# Stepwise edits to a minibinder against a SET domain-containing protein-lysine N-methyltransferase

Target sequence: MIKTFVKKSHIHNFGIFAGQDIPVGTRIIEYTGELIDKKEEARREKQNEKIGITYIFDVNDRYSIDAAIGGNNSKYINHSCDPNCDAERFKNRVFLYSNKFIPKGNELTVDYAFDSKEPLEVCHCGSPKCRGFINEI

Starting binder sequence: QLPVSITLTIKELMTFKQYRELAEKFKQWVLDNGYDPKDYLIIATVEPKDKPEDVYLFNLFQDENQVEPPDLTDDDVFEEVTITMTPLSELQ

This is the structural model for those sequences.
Amino acid sequence: MIKTFVKKSHIHNFGIFAGQDIPVGTRIIEYTGELIDKKEEARREKQNEKIGITYIFDVNDRYSIDAAIGGNNSKYINHSCDPNCDAERFKNRVFLYSNKFIPKGNELTVDYAFDSKEPLEVCHCGSPKCRGFINEI
Amino acid sequence: QLPVSITLTIKELMTFKQYRELAEKFKQWVLDNGYDPKDYLIIATVEPKDKPEDVYLFNLFQDENQVEPPDLTDDDVFEEVTITMTPLSELQ
Repeated sequence: MIKTFVKKSHIHNFGIFAGQDIPVGTRIIEYTGELIDKKEEARREKQNEKIGITYIFDVNDRYSIDAAIGGNNSKYINHSCDPNCDAERFKNRVFLYSNKFIPKGNELTVDYAFDSKEPLEVCHCGSPKCRGFINEI
Repeated sequence: QLPVSITLTIKELMTFKQYRELAEKFKQWVLDNGYDPKDYLIIATVEPKDKPEDVYLFNLFQDENQVEPPDLTDDDVFEEVTITMTPLSELQ
């Protein structure tokens, strides 16, 4: 099992960090939580907007995972336009893999890749390769 | 048993070793009072004295992948420790 820890992020709020060196192509952690359909996701997102916190991760056209219940450290993963992790989907499950070597103590990040049809969300990841928005353009 | 919401904030200096002792006592209290940890979000946030921007978050009953941050030692001092216990039913 790959070791991780959670602390305040320089990107946003809290983040998940490497507790050990992680070779490229390593399965790090599953994004665990409650499997919900898109109707339920929409309902929860309205409530989440009121509190400013969401742990919902898109899986496919039918489902998402809400890590508010049953989540692990992965629920704190932040967005970067130049991430060090990829989210891989398999049978309605989501697994985070390293896409490069990750030194111990570095923050883990993924490209959230919000749909371009969703409301635009400005990106503050700080990457030199930042596309300016979390959404795909 | 009725759900409970708890916030315990300690603003007195403590070492990381003392924090771990506090955390273990809190975990034991949860079990001794018959609460099922799976029904609650039980976390601690700890603010280092000399690096308040480096707030750490610990899940007290979870998570098999969680380790102690590699840059902390027993003698590191925290200025504020907050433990919260929130029913998962209240998080939606």

All structures and changes in binding described here came from computation, not from experiment.

## Round 1

The predicted effect of p.Val55Pro and p.Leu57Glu was to reduce target engagement relative to the starting design. Binder Val55 and Leu57 had formed backbone hydrogen bonds with target Lys8 and Val6, respectively. Both lay against target Phe14, and Leu57 also met Val6 and Tyr76. The variant could not be placed reliably on the target. Proline lacks a backbone NH and glutamate brings charge to a hydrophobic patch, so either edit could have been responsible.

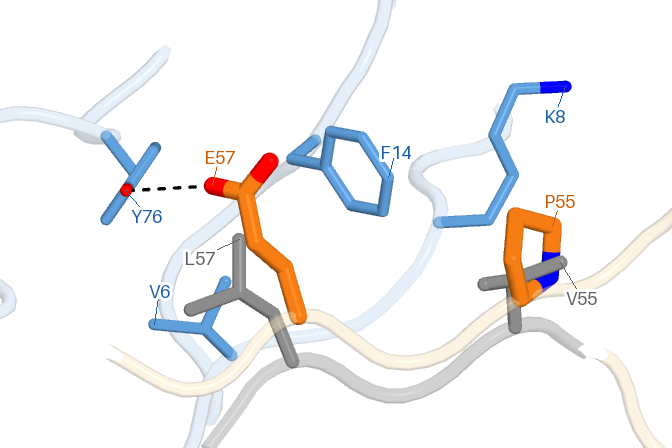
p.Val55Pro and p.Leu57Glu with target Val6, Lys8, Phe14 and Tyr76; in close-ups, old side chains are gray, new ones orange and target residues blue. Here and below, any dashes link polar atoms that lie close in one sampled model; the description keeps to bonds found in a majority of the models.

## Round 2

The binder bearing p.Leu88Met was predicted to perform like the current lead, still the starting design. Methionine rested on target Ile69 as leucine had, suggesting that this loop position accepted either hydrophobic side chain. Binder Asp63 gained a hydrogen bond to target Asn73 without evident benefit. The edit was not kept.

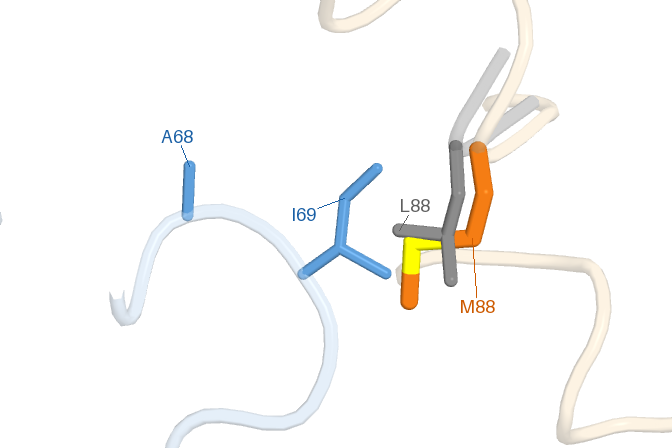
p.Leu88Met with target Ala68 and Ile69.

## Round 3

The binder with p.Asn65Arg was expected to bind less avidly than the current lead. Binder Asn65 had nestled against target Met1 and Ile29, with its backbone hydrogen-bonded to Thr4. With arginine, the binding mode became uncertain, possibly because a long, charged side chain suited these nonpolar neighbours poorly. The edit was dropped.

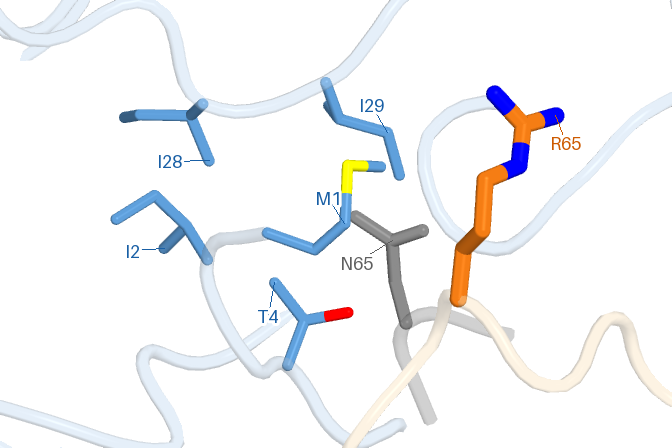
p.Asn65Arg, laid onto the earlier design's pose, with target Met1, Ile2, Thr4, Ile28 and Ile29.

## Round 4

With p.Gln62Thr installed, the design was predicted to be equivalent to the current lead. Binder Gln62 had only grazed target Gly71, and threonine made no lasting contact, so there was probably little to lose. Binder Asn65 also parted from target Met1 at no apparent cost. The lead was unchanged.

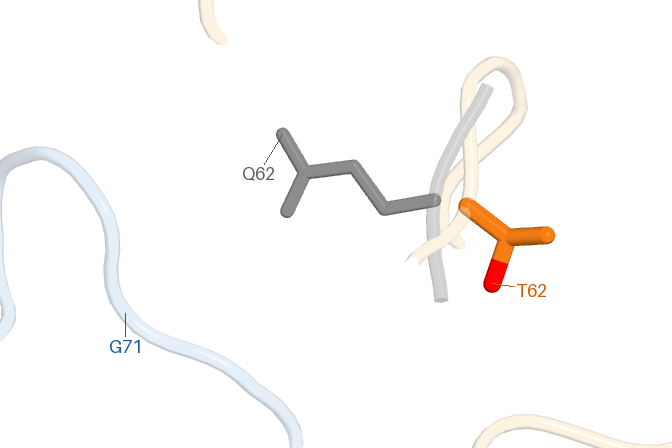
p.Gln62Thr with target Gly71.

## Round 5

Modelled engagement after p.Gln66Glu was comparable to that of the current lead. Both side chains merely brushed target Thr4 and Asn73, and the added charge found no partner. The edit was not adopted.

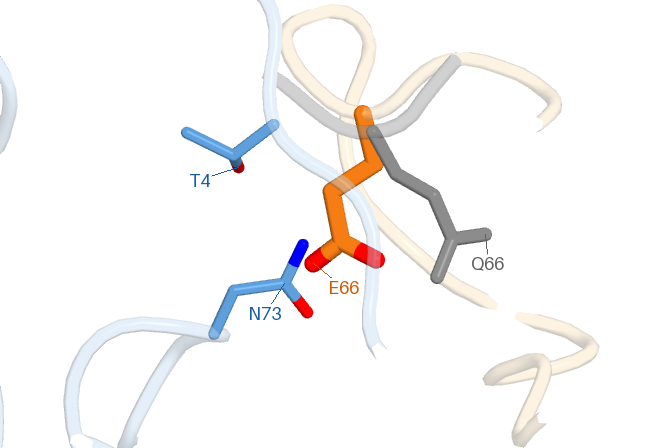
p.Gln66Glu with target Thr4 and Asn73.

## Round 6

The binder bearing p.Leu57Phe and p.Asp63Gln underperformed the current lead in the prediction, and no dependable complex emerged. Binder Asp63 had made no persistent contact in the lead, whereas Leu57 had fitted among target Val6, Phe14 and Tyr76. Crowding by the rigid ring was the likelier cause, although this round did not separate the edits. Both were discarded.

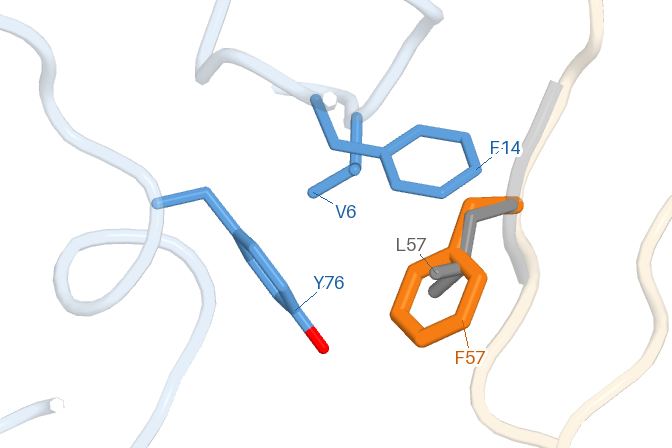
p.Leu57Phe with target Val6, Phe14 and Tyr76.

## Round 7

The binder with p.Val55Glu and p.Asn65Gln was expected to bind about as avidly as the current lead. Binder Glu55 preserved valine's backbone bond to target Lys8 and its contact with Phe14, suggesting that the backbone mattered more here than side-chain identity. Binder Gln65 stayed against target Met1 and Ile29 but lost the backbone bond to Thr4. A neutral amide thus seemed acceptable where arginine had not been. Neither edit was kept.

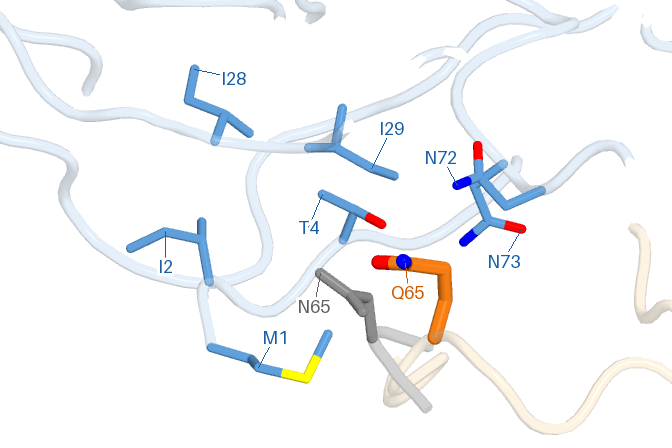
p.Asn65Gln with target Met1, Thr4, Ile29 and neighbouring residues.

## Round 8

With p.Glu79Lys and p.Gln92Phe installed, the design was predicted to be a superior binder. Binder position 79 stayed clear of the target in both forms. The C-terminal Gln92 had only skimmed target Arg44, Gln47 and Ile69, whereas phenylalanine settled against Arg44, Ala68 and Ile69. Covering this partly nonpolar surface with a ring plausibly helped, but the charge reversal at 79 may also have contributed. The pair became the current lead.

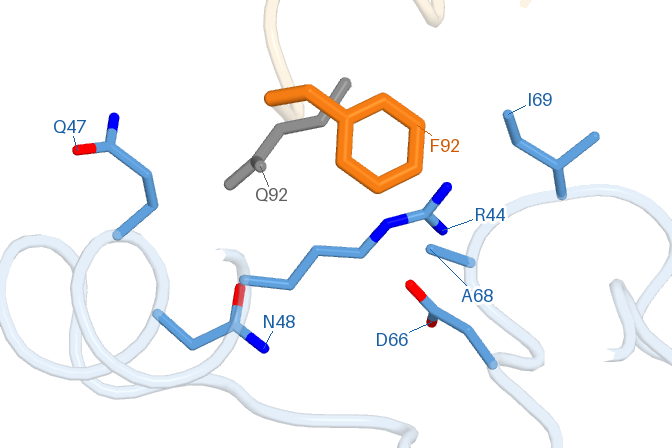
p.Gln92Phe with target Arg44, Ala68, Ile69 and neighbouring residues.

## Round 9

The computed effect of p.Leu31Ile and p.Val55Pro was a large reduction in engagement, with no credible placement on the target. Binder Leu31 lay in the first helix, outside the interface. Proline probably disturbed the backbone pairing of position 55 with target Lys8, which valine and glutamate had both sustained. It was never tested alone, however, and the β-branched isoleucine could have unsettled the helix. Both edits were rejected.

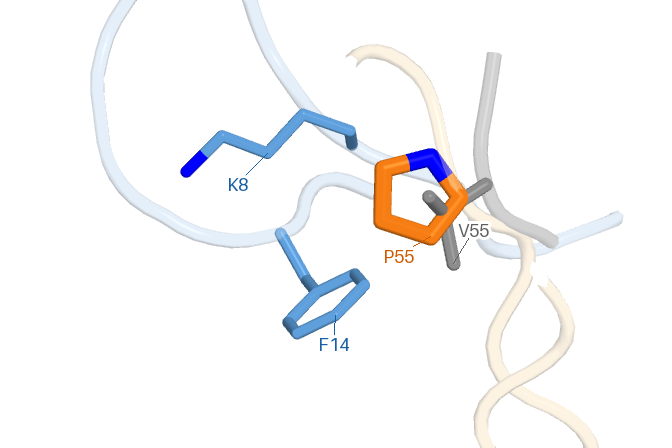
p.Val55Pro with target Lys8 and Phe14.

## Round 10

The binder bearing p.Asp76Thr was predicted to outperform the current lead. Neither residue at this binder loop position engaged the target consistently, and the only contact change was a loss, between binder Glu64 and target Met1. The contacts did not explain the gain. The edit was carried forward.

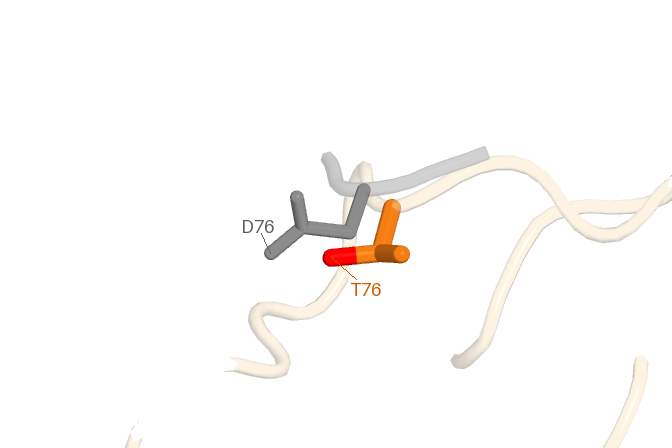
p.Asp76Thr, with no target residue close enough to be drawn.

## Round 11

The binder with p.Gln62Lys was expected to bind less avidly than the current lead. Binder Gln62 had by now come to rest on target Asn72, and lysine gave up that contact. Since threonine had also lacked contacts, yet carried no penalty in an earlier lead, the positive charge may have been the problem. Glutamine was retained.

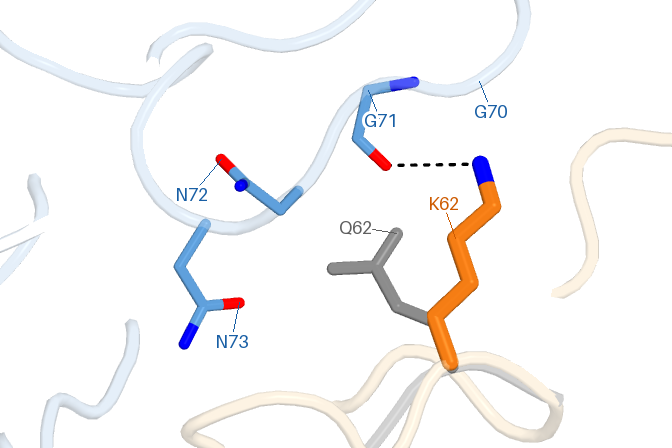
p.Gln62Lys with target Gly70, Gly71, Asn72 and Asn73.

## Round 12

With p.Leu41Glu installed, the design was modelled as a superior binder. Leu41, in the binder's second strand, had made only glancing contact with target Lys75, whereas glutamate formed a salt bridge with it. Supplying a complementary charge most likely accounted for the gain. The variant became the current lead.

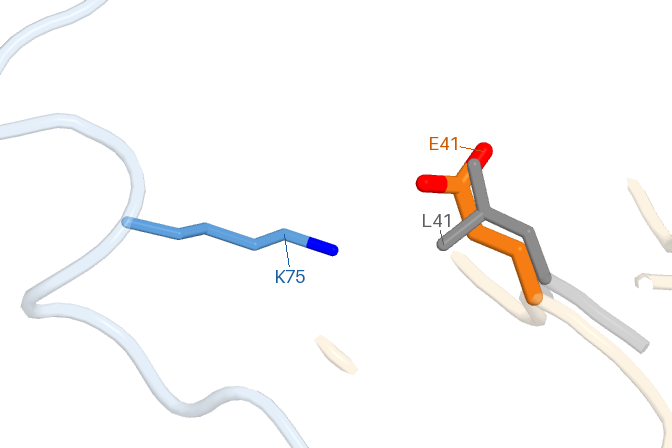
p.Leu41Glu with target Lys75.

## Round 13

Predicted engagement after p.Leu57Phe alone was greatly reduced relative to the current lead. Binder Leu57 had paired with the backbone of target Val6 and filled the space beside Phe14 and Tyr76; with phenylalanine, no trustworthy binding mode remained. Hydrophobicity was evidently not enough, and the site appeared to select for size and shape. Leucine was kept.

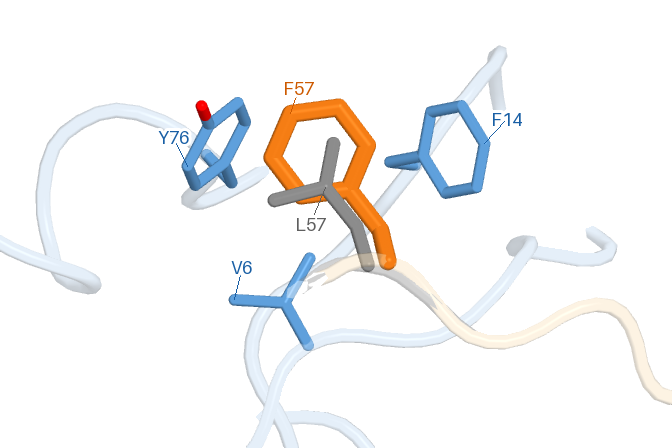
p.Leu57Phe with target Val6, Phe14 and Tyr76.

## Round 14

The binder bearing p.Asp54Glu and p.Gln62Asn was predicted to perform like the current lead. Binder Glu54 formed a salt bridge with target Lys7, which aspartate had simply lain against. Binder Asn62 drew closer to target Asn72 and hydrogen-bonded to the Gly71 backbone. Binder Val55 and Gln66 also gained contacts with target Lys8 and Asn73, respectively. The new polar bonds may have done little more than replace bonds to water. Neither edit was adopted.

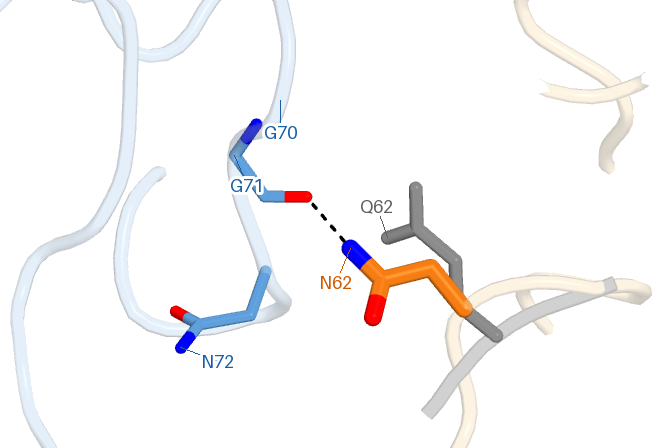
p.Gln62Asn with target Gly70, Gly71 and Asn72.

## Round 15

The binder with p.Val67Ile was expected to bind about as avidly as the current lead. Binder Val67 had leaned on target Lys3 and shared a backbone hydrogen bond with Thr4; isoleucine maintained neither. A new salt bridge between binder Asp54 and target Lys7 may have offset the loss. The lead was unchanged.

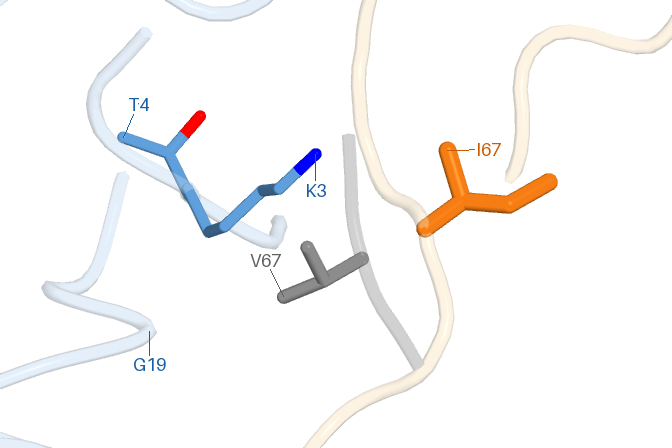
p.Val67Ile with target Lys3, Thr4 and Gly19.

## Round 16

With p.Val67Trp and p.Glu68Asp installed, the design was predicted to be a superior binder. Binder Trp67 gave up the backbone bond to target Thr4 but spanned both Met1 and Lys3, while position 68 remained disengaged. The bridge from binder Asp54 to target Lys7 reappeared. That bridge had also accompanied isoleucine without a net gain, so the broad indole ring was the more plausible contributor, though it was not tested alone. Both edits entered the lead.

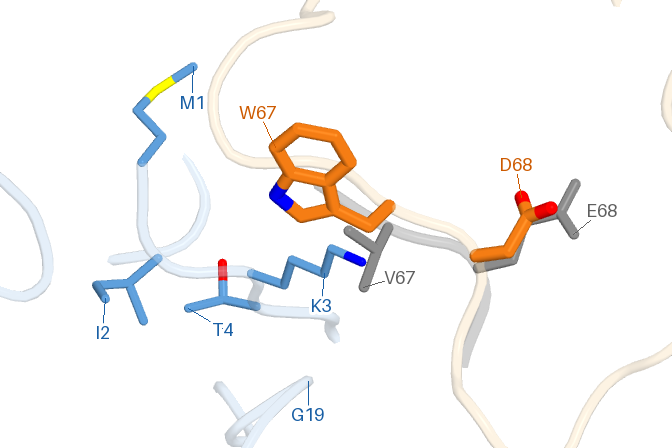
p.Val67Trp and p.Glu68Asp with target Met1, Ile2, Lys3, Thr4 and Gly19.

## Round 17

Computed engagement after p.Glu47Ile was comparable to that of the current lead. This position in the binder's second strand had no stable contact with the target before or after, consistent with its indifference to the lost charge. The edit was not kept.

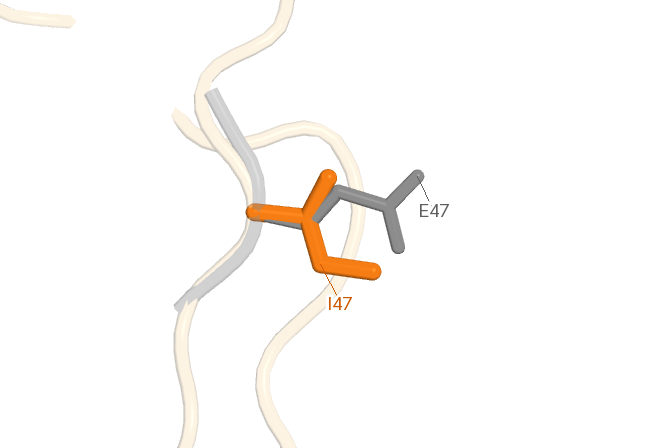
p.Glu47Ile, with no target residue close enough to be drawn.

## Round 18

The binder bearing p.Tyr56Arg and p.Leu57Met was predicted to underperform the current lead by a wide margin. Binder Tyr56 had lain across target Phe5 and Lys7; arginine lost Phe5 and placed a like charge beside Lys7. Binder Met57 retained all of leucine's contacts. Repulsion and lost aromatic packing at 56 therefore seemed the main causes, although a cost from methionine could not be excluded. Both edits were discarded.

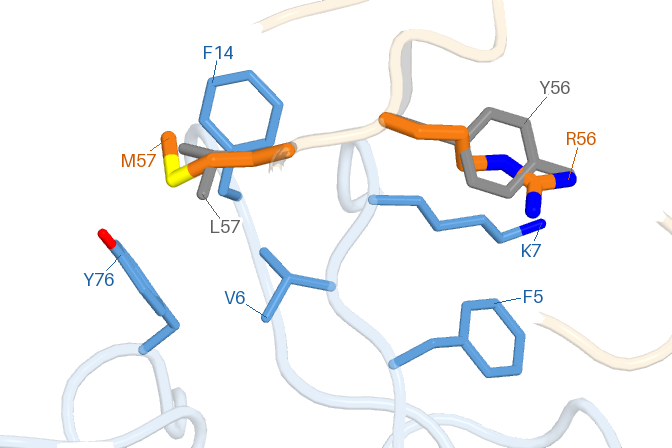
p.Tyr56Arg and p.Leu57Met with target Phe5, Val6, Lys7, Phe14 and Tyr76.

## Round 19

The binder with p.Glu41Asp was expected to bind about as avidly as the current lead. The shorter aspartate scarcely reached target Lys75, and the salt bridge was lost. A nearby negative charge, or simply the removal of leucine, may therefore have mattered more than the bridge itself. Glutamate was retained.

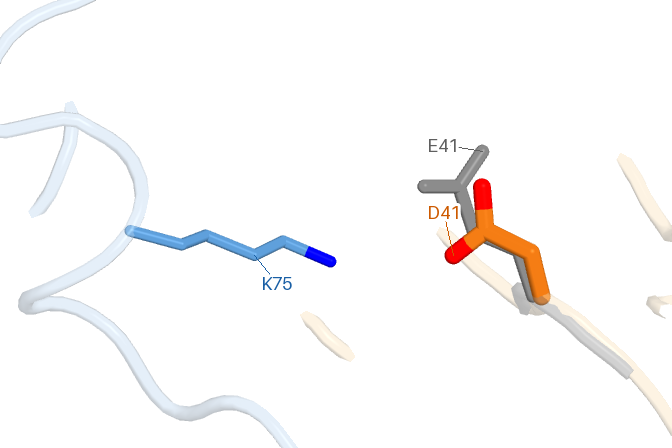
p.Glu41Asp with target Lys75.

## Final design and what the predictions favor

The best design was the lead from round 16, which carried p.Leu41Glu, p.Val67Trp, p.Glu68Asp, p.Asp76Thr, p.Glu79Lys and p.Gln92Phe. Its interface was modelled with confidence, and its predicted binding was far better than that of the starting design.

Final binder sequence: QLPVSITLTIKELMTFKQYRELAEKFKQWVLDNGYDPKDYEIIATVEPKDKPEDVYLFNLFQDENQWDPPDLTDDTVFKEVTITMTPLSELF

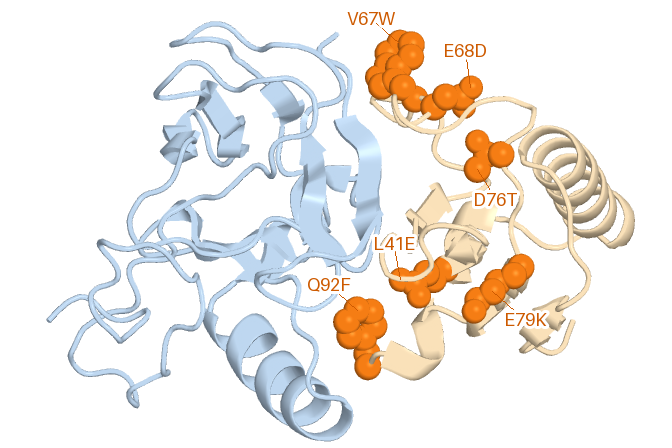
The final complex, with the target pale blue, the binder pale orange and side chains differing from the start shown as orange spheres.

The predictions favored an intact binder segment at 55–57, paired through its backbone with target Lys8 and Val6. Position 55 accepted valine or glutamate, while the best results came with an aromatic tyrosine at 56, over target Phe5 and Lys7, and leucine at 57, among target Val6, Phe14 and Tyr76. Neutral amides suited binder positions 62 and 65, beside target Asn72 and Ile29, respectively. Binder Pro69 and Pro70 covered target Phe5, and leucine or methionine at 88 covered target Ile69.

Around this core, the favored designs placed acidic residues at 41 and 54, facing target Lys75 and Lys7. They also carried aromatic rings at 67, against target Met1 and Lys3, and at 92, against target Arg44 and Ile69, though each ring arrived with a second edit. The clearest things to avoid were phenylalanine at 57, arginine at 65 and lysine at 62. Proline at 55, arginine at 56 and glutamate at 57 also appeared unfavorable, on the weaker evidence of paired edits.